# A nanobody against the Brix domain of yeast ribosome production factor 1

Target, from Saccharomyces cerevisiae: PKIFLTTNVNAKKSAYEFANILIEILPNVTFVKRKFGYKLKEISDICIKRNFTDIVIINEDKKKVTGLTFIHLPEGPTFYFKLSSFVEVKKIVGHGRPTSHIPELILNNFQTRLGQTVGRLFQSILPQNPDIEGRQVITLHNQRDYIFFRRHRYVFKDNERVGLQELGPQFTLKLKRLQRGIKE

Starting nanobody (VHH): EVQLVESGGGLVQPGRSLTLSCAASGFADGFNLMGWYRQAPGKQRELVAAIFEGRTYLIDSVRGRFTISRDNAKNSIYLQMNSLRPEDTALYYCARTEGLLFSIEDMDYWGQGTQVTVSS

Predicted structure:
Amino acid sequence: PKIFLTTNVNAKKSAYEFANILIEILPNVTFVKRKFGYKLKEISDICIKRNFTDIVIINEDKKKVTGLTFIHLPEGPTFYFKLSSFVEVKKIVGHGRPTSHIPELILNNFQTRLGQTVGRLFQSILPQNPDIEGRQVITLHNQRDYIFFRRHRYVFKDNERVGLQELGPQFTLKLKRLQRGIKE
Amino acid sequence: EVQLVESGGGLVQPGRSLTLSCAASGFADGFNLMGWYRQAPGKQRELVAAIFEGRTYLIDSVRGRFTISRDNAKNSIYLQMNSLRPEDTALYYCARTEGLLFSIEDMDYWGQGTQVTVSS
């Protein structure tokens, strides 16, 4: 994938901090600060011309990231998720530091018709060729249409201690809108 | 009521195989780590195998002989034990945690155990 990442107009610090997270975890990302006067259709046309496969928009309101919009180019579909329960990395006790290894992707409980559609979105834009040696994994746990995002490292310390180390961040997505085209 | 129920233990000759099963019931859907510990007479309980959603772990002494697997539809994990040796004789416990560490001190739930005895 070739991903165009931007924000809503007049986004504040929290949106840019979240953008840095997405740059870290999404493959082949170009982040462009949203400029006043460009409508979504104009951005989409430019992205199509430049062979971008997807647009990701960080939605920020009142200094909080509140949503993510995913647009498949050239003709959609478009997904809008409400984002909640954000916990930044530095507030997670015992967190590790991610490395540049491509993480594994685990999708849990995406077996319904809608779940399969959402699962295909995440499979299309999240890491696809994992570096197993990095022992990093992104997990998306779908529970009653709430999707819990976690990132961990597998830990194998001697024969007595195994488990996961949190890398962060944590957040929750809930699909609010799915439309077949590019947003109007 | 949450419950872990092991089965499949028994008395077998060296070199034979057994499959242990652990059925989990009553647990809410969600993140969890599960696996197997064993306790031989006069010894402390030790990790045998653990299953993470994307990976498995086996201790050195059973690697190549044992395999752990999971069937999410049946809420069960399995320990396939091949080429059994007398030193594998132990009470085998299923274990589960909803935390990040799979260790005795952080374990949330234990089964009652199933005995495996390997003798000629």
């Amino acid at each position: 994938p070739k991903i165009f990442l931007t924000t809503n107009v007049n986004a504040k610090k929290s949106a840019y901090e979240f953008a840095n997270i997405l740059i870290e975890i999404l493959p082949n990302v170009t982040f462009v600060k949203r400029k006043f006067g460009y409508k979504l259709k104009e951005i989409s046309d430019i992205c199509i011309k430049r062979n971008f496969t997807d647009i990701v928009i960080i939605n920020e309101d009142k200094k909080k990231v509140t949503g993510l919009t995913f647009i498949h180019l050239p003709e959609g579909p478009t997904f809008y998720f409400k984002l909640s329960s954000f916990v930044e990395v530095k507030k997670i006790v015992g967190h590790g530091r991610p490395t540049s290894h491509i993480p594994e992707l685990i999708l849990n409980n995406f077996q319904t018709r809608l779940g399969q559609t959402v699962g295909r979105l995440f499979q299309s834009i999240l890491p696809q060729n994992p570096d197993i040696e990095g022992r990093q994994v992104i997990t998306l746990h779908n529970q009653r249409d709430y999707i819990f995002f976690r990132r961990h490292r597998y830990v194998f310390k001697d024969n007595e201690r195994v488990g996961l180390q949190e890398l962060g961040p944590q957040f929750t997505l809930k699909l609010k809108r799915l439309q077949r085209g590019i947003k109007e | 009521e949450v419950q872990l129920v092991e089965s499949g233990g028994g008395l077998v000759q060296p070199g034979r195989s057994l499959t242990l099963s652990c059925a989990a019931s009553g647990f809410a859907d969600g993140f969890n780590l599960m696996g197997w510990y064993r306790q031989a007479p006069g010894k402390q309980r030790e990790l045998v195998a653990a299953i993470f959603e994307g990976r498995t772990y086996l201790i050195d002494s059973v690697r190549g002989r044992f395999t752990i697997s999971r069937d999410n539809a049946k809420n069960s994990i399995y320990l396939q034990m091949n080429s059994l040796r007398p030193e594998d004789t132990a009470l085998y416990y299923c274990a589960r945690t909803e935390g990040l560490l799979f260790s005795i001190e952080d374990m949330d739930y234990w089964g009652q155990g199933t005995q495996v005895t390997v003798s000629s």

Numbering is sequential along each chain and follows no antibody scheme. All structures and outcomes here are model predictions, not experimental results.

The site lies mostly on target strands. In the starting binder, CDR2 covers target Tyr154 and Phe156 and reaches Glu104, while CDR3 pairs with the backbone of target Val162 and Leu164. Each variant is compared with its parent, the best design so far.

## Leu100 to Val

Valine in place of Leu100 likely disfavors complex formation strongly. The CDR3 leucine rests against target His152 and Leu164, whereas the variant has no reliable pose. A shorter, β-branched side chain may fit poorly here. The starting design remains the parent.

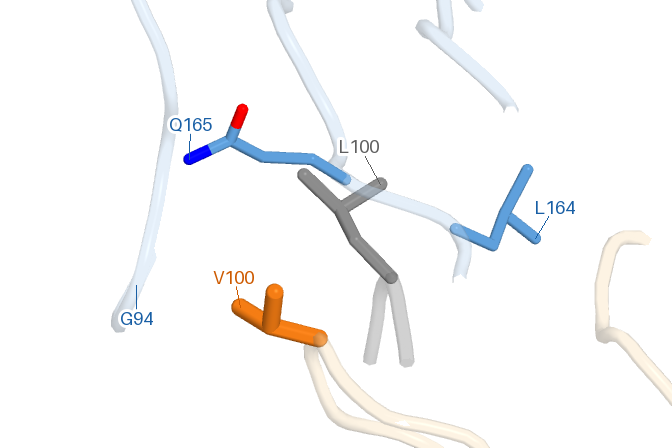
Valine (orange) in place of Leu100 (gray), with target Gly94, Leu164 and Gln165 (blue) and the parent overlaid on the new pose. Dashes in these pictures mark polar contacts in a single prediction; some don't hold up in repeat predictions, and the text doesn't count them.

## Phe102 to Lys, Ser103 to Asn

It would seem that lysine in place of Phe102 and asparagine in place of Ser103 leave predicted affinity lower. The binder shifts: position 102 loses its packing and backbone hydrogen bond with target Val162 and meets target Val93 instead. Asn103 finds no lasting partner, and the pair is dropped.

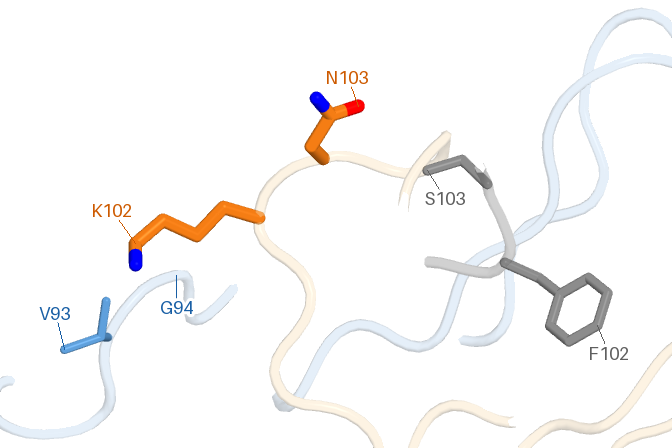
Lys102 and Asn103 substitutions, parent overlaid, with target Val93 and Gly94.

## Phe102 to Ile

The variant with isoleucine in place of Phe102 is predicted to bind far less strongly than the parent. Phenylalanine lies against target Val162, but the variant cannot be placed with confidence, so contacts offer no explanation. The parent stands.

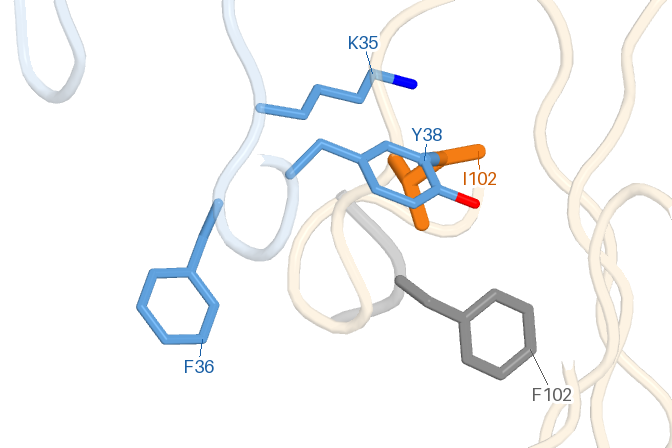
Isoleucine in place of Phe102, parent overlaid, with target Lys35, Phe36 and Tyr38.

## Gly30 to Thr, Arg55 to Met

Against the parent, threonine in place of Gly30 with methionine in place of Arg55 ranks far lower for predicted binding. Arg55 forms a salt bridge with target Glu104 and a hydrogen bond to the backbone of target Ile132. Methionine can supply neither, which may explain the uncertain pose, although Thr30 could contribute.

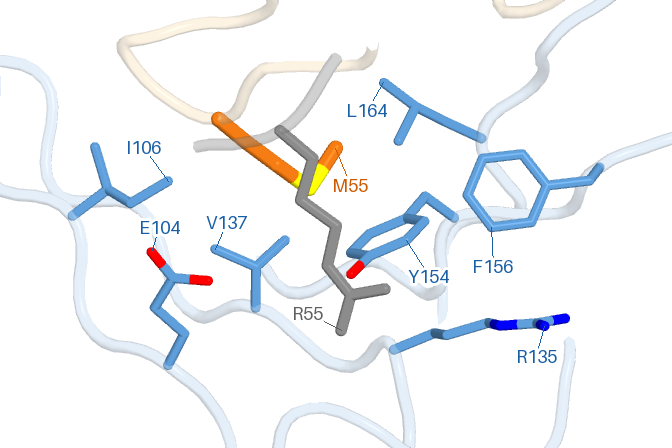
Methionine in place of Arg55, with target Glu104, Arg135 and Tyr154.

## Glu53 to Gln, Leu101 to Asp

Glutamine in place of Glu53 and aspartate in place of Leu101 are expected to leave the nanobody less able to bind. In the parent, Glu53 hydrogen-bonds to target Asn108, and Leu101 grazes target Val162 and Leu164. A charge may be unwelcome beside these nonpolar residues, but no dependable pose emerges to support that reading.

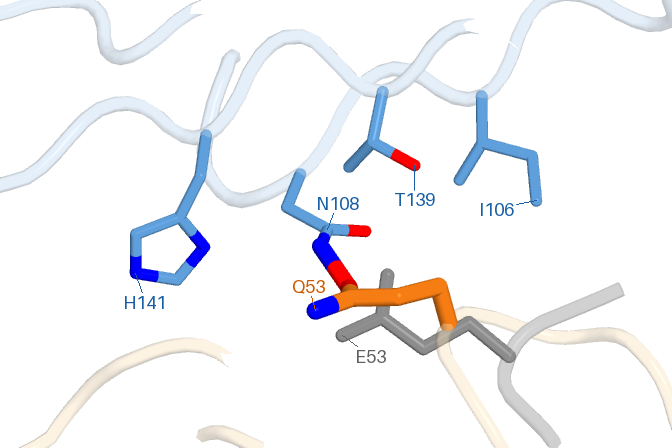
Glutamine in place of Glu53, with target Ile106, Asn108, Thr139 and His141.

## Phe52 to Gln, Arg55 to Ile

Carrying glutamine in place of Phe52 and isoleucine in place of Arg55, the nanobody is modelled as a much weaker binder. Both original residues lean on target Tyr154, and the variant has no settled pose. Removing a hydrophobic surface and a salt bridge together plausibly unseats CDR2.

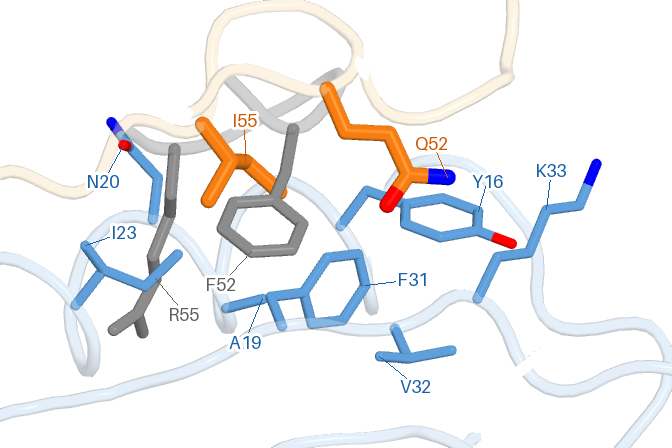
Gln52 and Ile55 substitutions, parent overlaid, with target Tyr16, Asn20 and Ile23.

## Phe52 to Val

Valine in place of Phe52 likely favors complex formation. It keeps contact with target Tyr154, Phe156 and Gly163 and exchanges Val162 for Leu164. Binder Glu53 gives up its hydrogen bond to target Asn108 and settles against Tyr154 and Leu164. The smaller side chain may let CDR2 seat more comfortably. This variant becomes the parent.

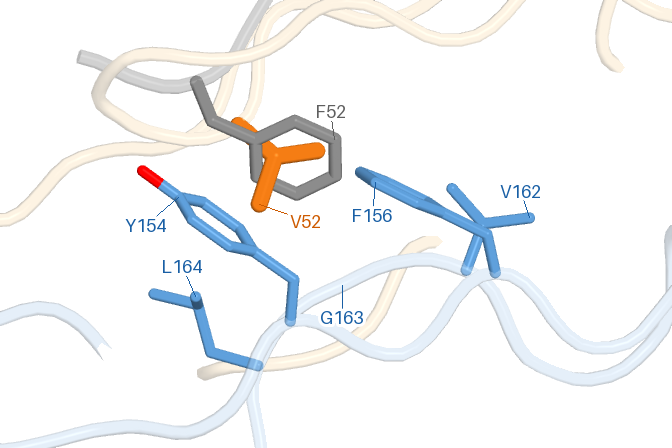
Valine in place of Phe52, with target Tyr154, Phe156, Gly163 and Leu164.

## Phe31 to Leu, Glu53 to Leu

It would seem that leucine in place of both Phe31 and Glu53 leaves computed affinity higher. Leu53 adds target Val137 and Thr139 to the Tyr154 and Leu164 contacts, a largely nonpolar patch that should suit leucine better than a carboxylate. Position 31 loses its packing around target His141 and only brushes His152. Neither substitution is tested alone, and both enter the new parent.

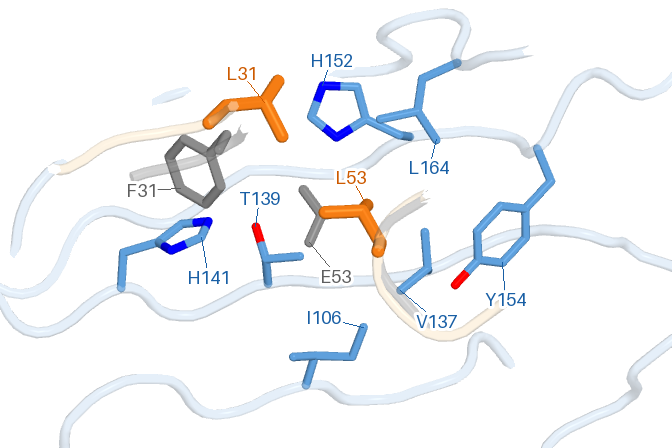
Leu31 and Leu53 substitutions, with target Val137, Thr139, His152 and Tyr154.

## Gly54 to Thr, Tyr57 to Phe

With threonine in place of Gly54 and phenylalanine in place of Tyr57, the variant is predicted to bind about as strongly as the parent. Like glycine, Thr54 hydrogen-bonds to target Tyr154, and it also bonds to Glu104 and touches Ile106. Phe57 loses the hydrogen bond to target Asn159. Gain and loss may cancel, and the parent is retained.

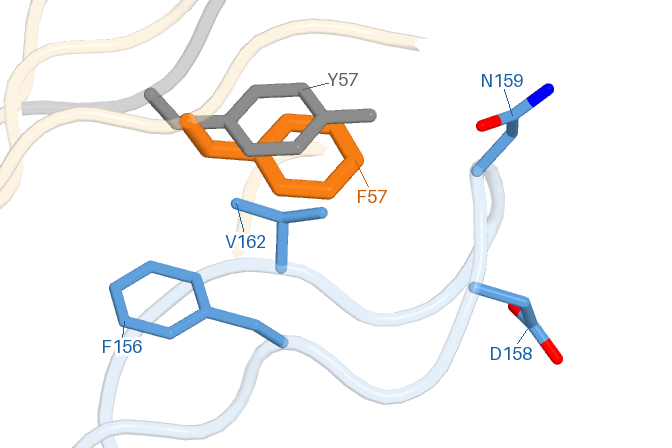
Phenylalanine in place of Tyr57, with target Phe156, Asp158, Asn159 and Val162.

## Leu31 to Trp

Benchmarked against the parent, tryptophan in place of Leu31 ranks equally for predicted binding. Where leucine hardly reaches the target, the indole hydrogen-bonds to Asn108 and covers Thr139 and His141. However, binder Leu53 leaves target Thr139, and binder Asp60 approaches the like-charged target Asp158, possibly offsetting the new contacts. Leu31 stays.

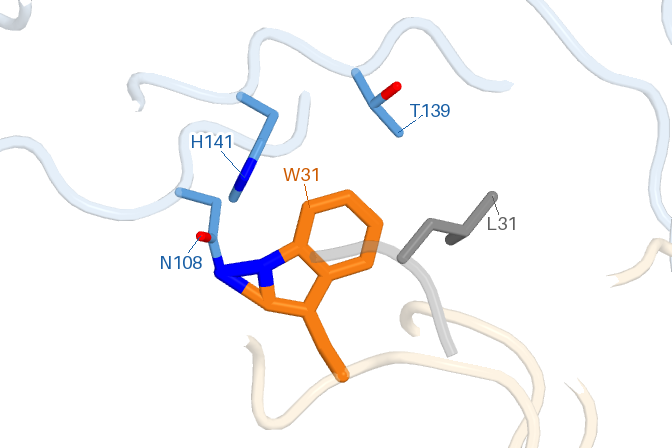
Tryptophan in place of Leu31, parent overlaid, with target Asn108, Thr139 and His141.

## Val52 to Met, Leu100 to Ser

Methionine in place of Val52 and serine in place of Leu100 are expected to leave the nanobody just as able to bind. Met52 still covers target Tyr154 and Phe156. Ser100 preserves the backbone pairing with target Leu164 and adds a hydrogen bond to that backbone, suggesting that leucine's bulk is dispensable in this setting. Neither is adopted.

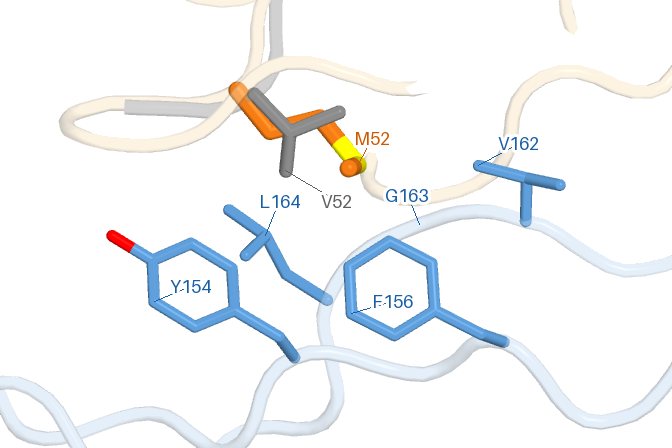
Methionine in place of Val52, with target Tyr154, Phe156, Val162 and Gly163.

## Asp29 to Asn, Phe102 to Ile

Carrying asparagine in place of Asp29 and isoleucine in place of Phe102, the variant is predicted to bind no differently from the parent. Position 29 goes from grazing target Gln143 to resting on His141, and Ile102 keeps the backbone bond and packing with target Val162. Isoleucine fares much worse in the starting design, so its effect appears to depend on context. The parent is unchanged.

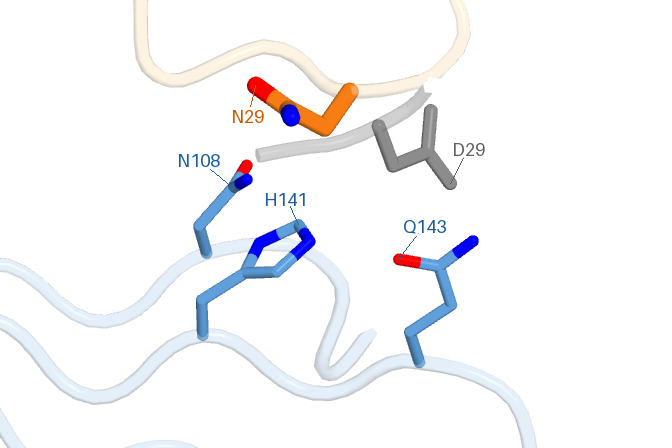
Asparagine in place of Asp29, with target Asn108, His141 and Gln143.

## Gly30 to Ser, Leu100 to Phe

Serine in place of Gly30 with phenylalanine in place of Leu100 likely disfavors complex formation. Phe100 retains target Leu164 and adds His152 and Glu166, while Ser30 scarcely meets the target. Binder Leu101 lifts off target Gly163, but the contacts do not clearly explain the decline.

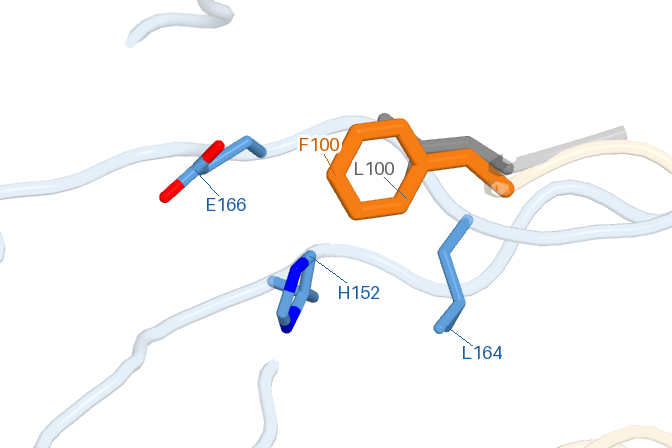
Phenylalanine in place of Leu100, with target His152, Leu164 and Glu166.

## Arg55 to His, Leu100 to Met

It would seem that histidine in place of Arg55 and methionine in place of Leu100 leave predicted affinity lower. His55 hydrogen-bonds to target Glu104 but loses the salt bridge and the bond to target Ile132. Met100 keeps the backbone pairing with target Leu164, so the shorter, mostly neutral histidine is the likelier cause.

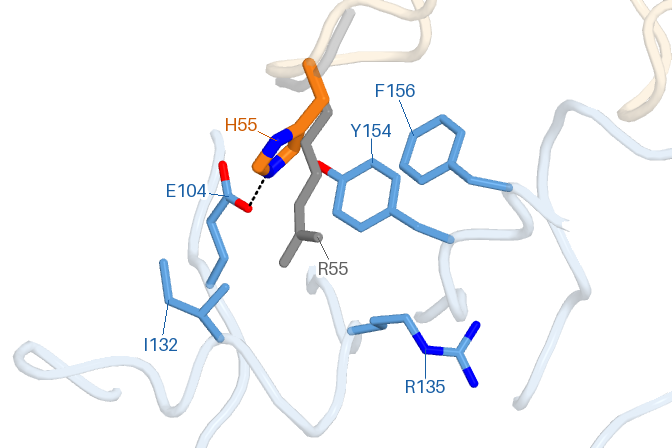
Histidine in place of Arg55, with target Glu104, Ile132, Tyr154 and Phe156.

## Gly54 to Thr, Leu101 to Trp

The variant with threonine in place of Gly54 and tryptophan in place of Leu101 is predicted to bind more strongly than the parent. Leucine rests only on target Gly163, whereas the broad indole spans Val155 and Arg161 through Gln165. Thr54 again bonds to target Glu104 and Tyr154. Wider packing and added hydrogen bonding may both help, and this variant becomes the parent.

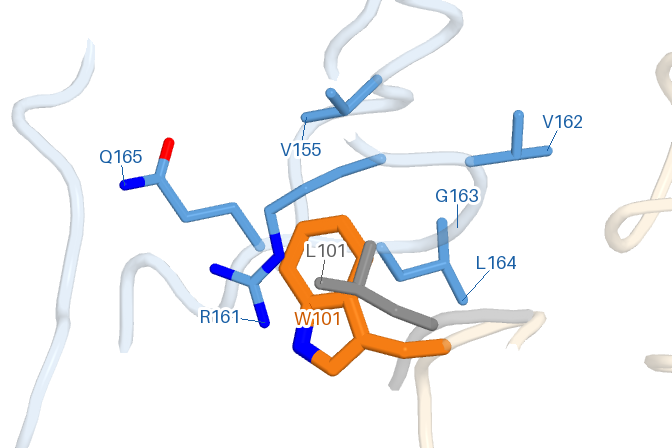
Tryptophan in place of Leu101, with target Val155 and Arg161 through Gln165.

## Leu33 to Pro, Trp101 to Thr

Against this parent, proline in place of Leu33 with threonine in place of Trp101 ranks far lower for predicted binding. Position 33 loses target Leu164, and Thr101 merely skims the strand that tryptophan covers. Lost packing in both loops is a plausible cause.

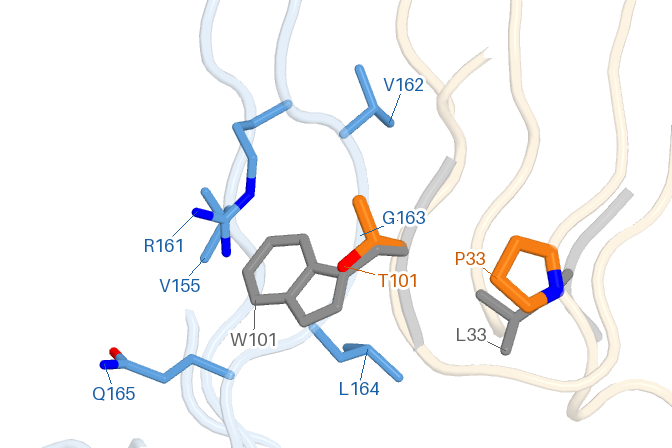
Pro33 and Thr101 substitutions, with target Val155 and Arg161 through Gln165.

## Arg55 to Leu, Trp101 to Met

Leucine in place of Arg55 and methionine in place of Trp101 are expected to leave the nanobody less able to bind. Leu55 stays on target Tyr154 and Phe156 but forfeits arginine's polar bonds. Met101 keeps much of tryptophan's footprint and adds target Lys157, though it misses Leu164 and Gln165.

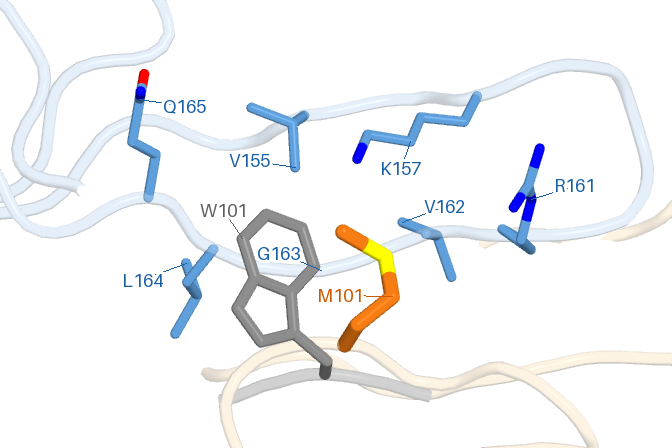
Methionine in place of Trp101, with target Val155, Lys157 and Arg161 through Gln165.

## Arg55 to Trp, Tyr57 to Phe

Carrying tryptophan in place of Arg55 and phenylalanine in place of Tyr57, the nanobody is modelled as a far weaker binder. Trp55 packs broadly and hydrogen-bonds to target Glu104, but lacks the salt bridge and the bond to target Ile132. Phe57 loses tyrosine's bond to target Asp158. Aromatic bulk appears a poor replacement for these polar interactions.

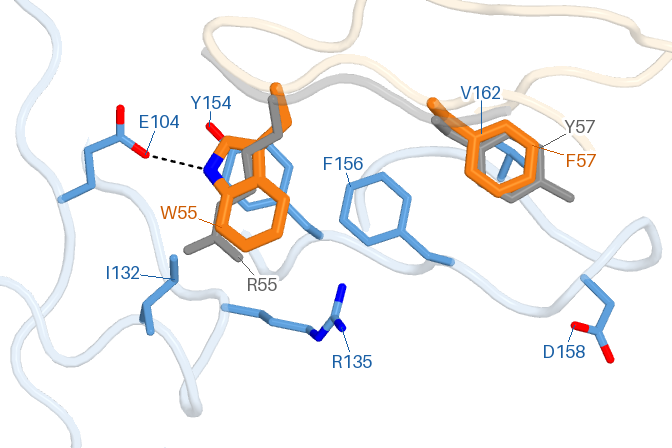
Trp55 and Phe57 substitutions, with target Glu104, Ile132, Phe156 and Asp158.

## Arg55 to Ile, Trp101 to Gln

Isoleucine in place of Arg55 with glutamine in place of Trp101 likely disfavors complex formation strongly. Ile55 loses target Glu104 and Ile132. Gln101 hydrogen-bonds to the backbone of target Leu164 but gives up the indole's packing, and the new bond seems too little to cover both losses.

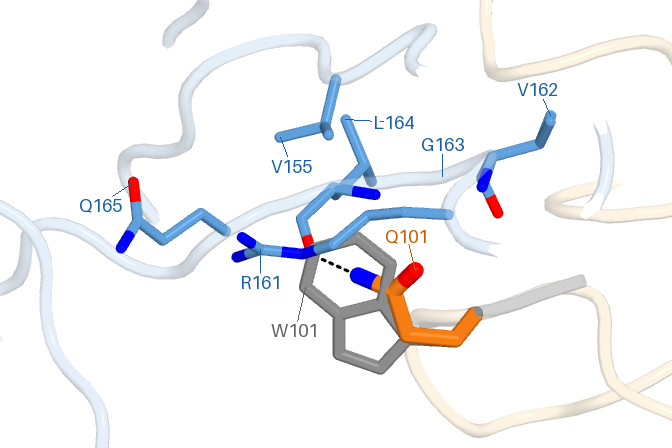
Glutamine in place of Trp101, with target Val155 and Arg161 through Gln165.

## The final design

The best design carries Leu31, Val52, Leu53, Thr54 and Trp101. It ranks far above the start for predicted binding, and its interface is modelled with confidence.

Final sequence: EVQLVESGGGLVQPGRSLTLSCAASGFADGLNLMGWYRQAPGKQRELVAAIVLTRTYLIDSVRGRFTISRDNAKNSIYLQMNSLRPEDTALYYCARTEGLWFSIEDMDYWGQGTQVTVSS

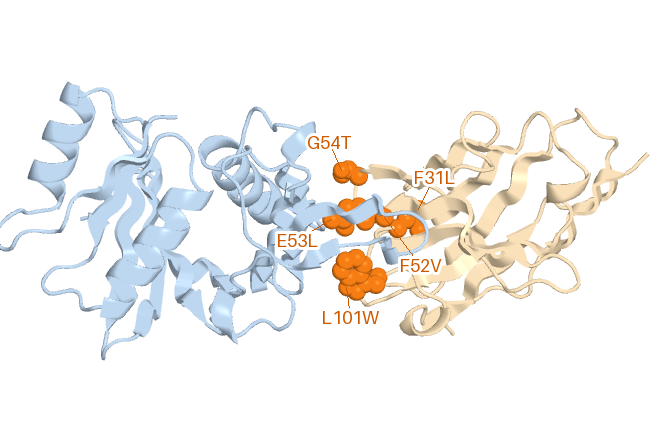
The final complex, with the target pale blue, the binder pale orange and side chains that differ from the start as orange spheres.

## What this target wants from a binder

In CDR2, the predictions favor hydrophobic side chains at 52 and 53, such as valine and leucine, over target Tyr154 and Leu164. Beside them sit polar partners: Thr54 and Arg55 for target Glu104, and Tyr57 for target Asp158 or Asn159. Every variant lacking Arg55 is predicted to bind worse, although each also carries another substitution.

In CDR3, they favor backbone pairing of positions 100 and 102 with target Leu164 and Val162, and a broad aromatic side chain at 101. Leu100 and Phe102 are the safest choices, since tolerance of alternatives appears to depend on the residue and its context.

The predictions argue against removing the charge at 55, putting polar residues at 101, or giving up packing at 33 and 101 together. Extra contacts alone, as with tryptophan at 31, need not improve predicted binding.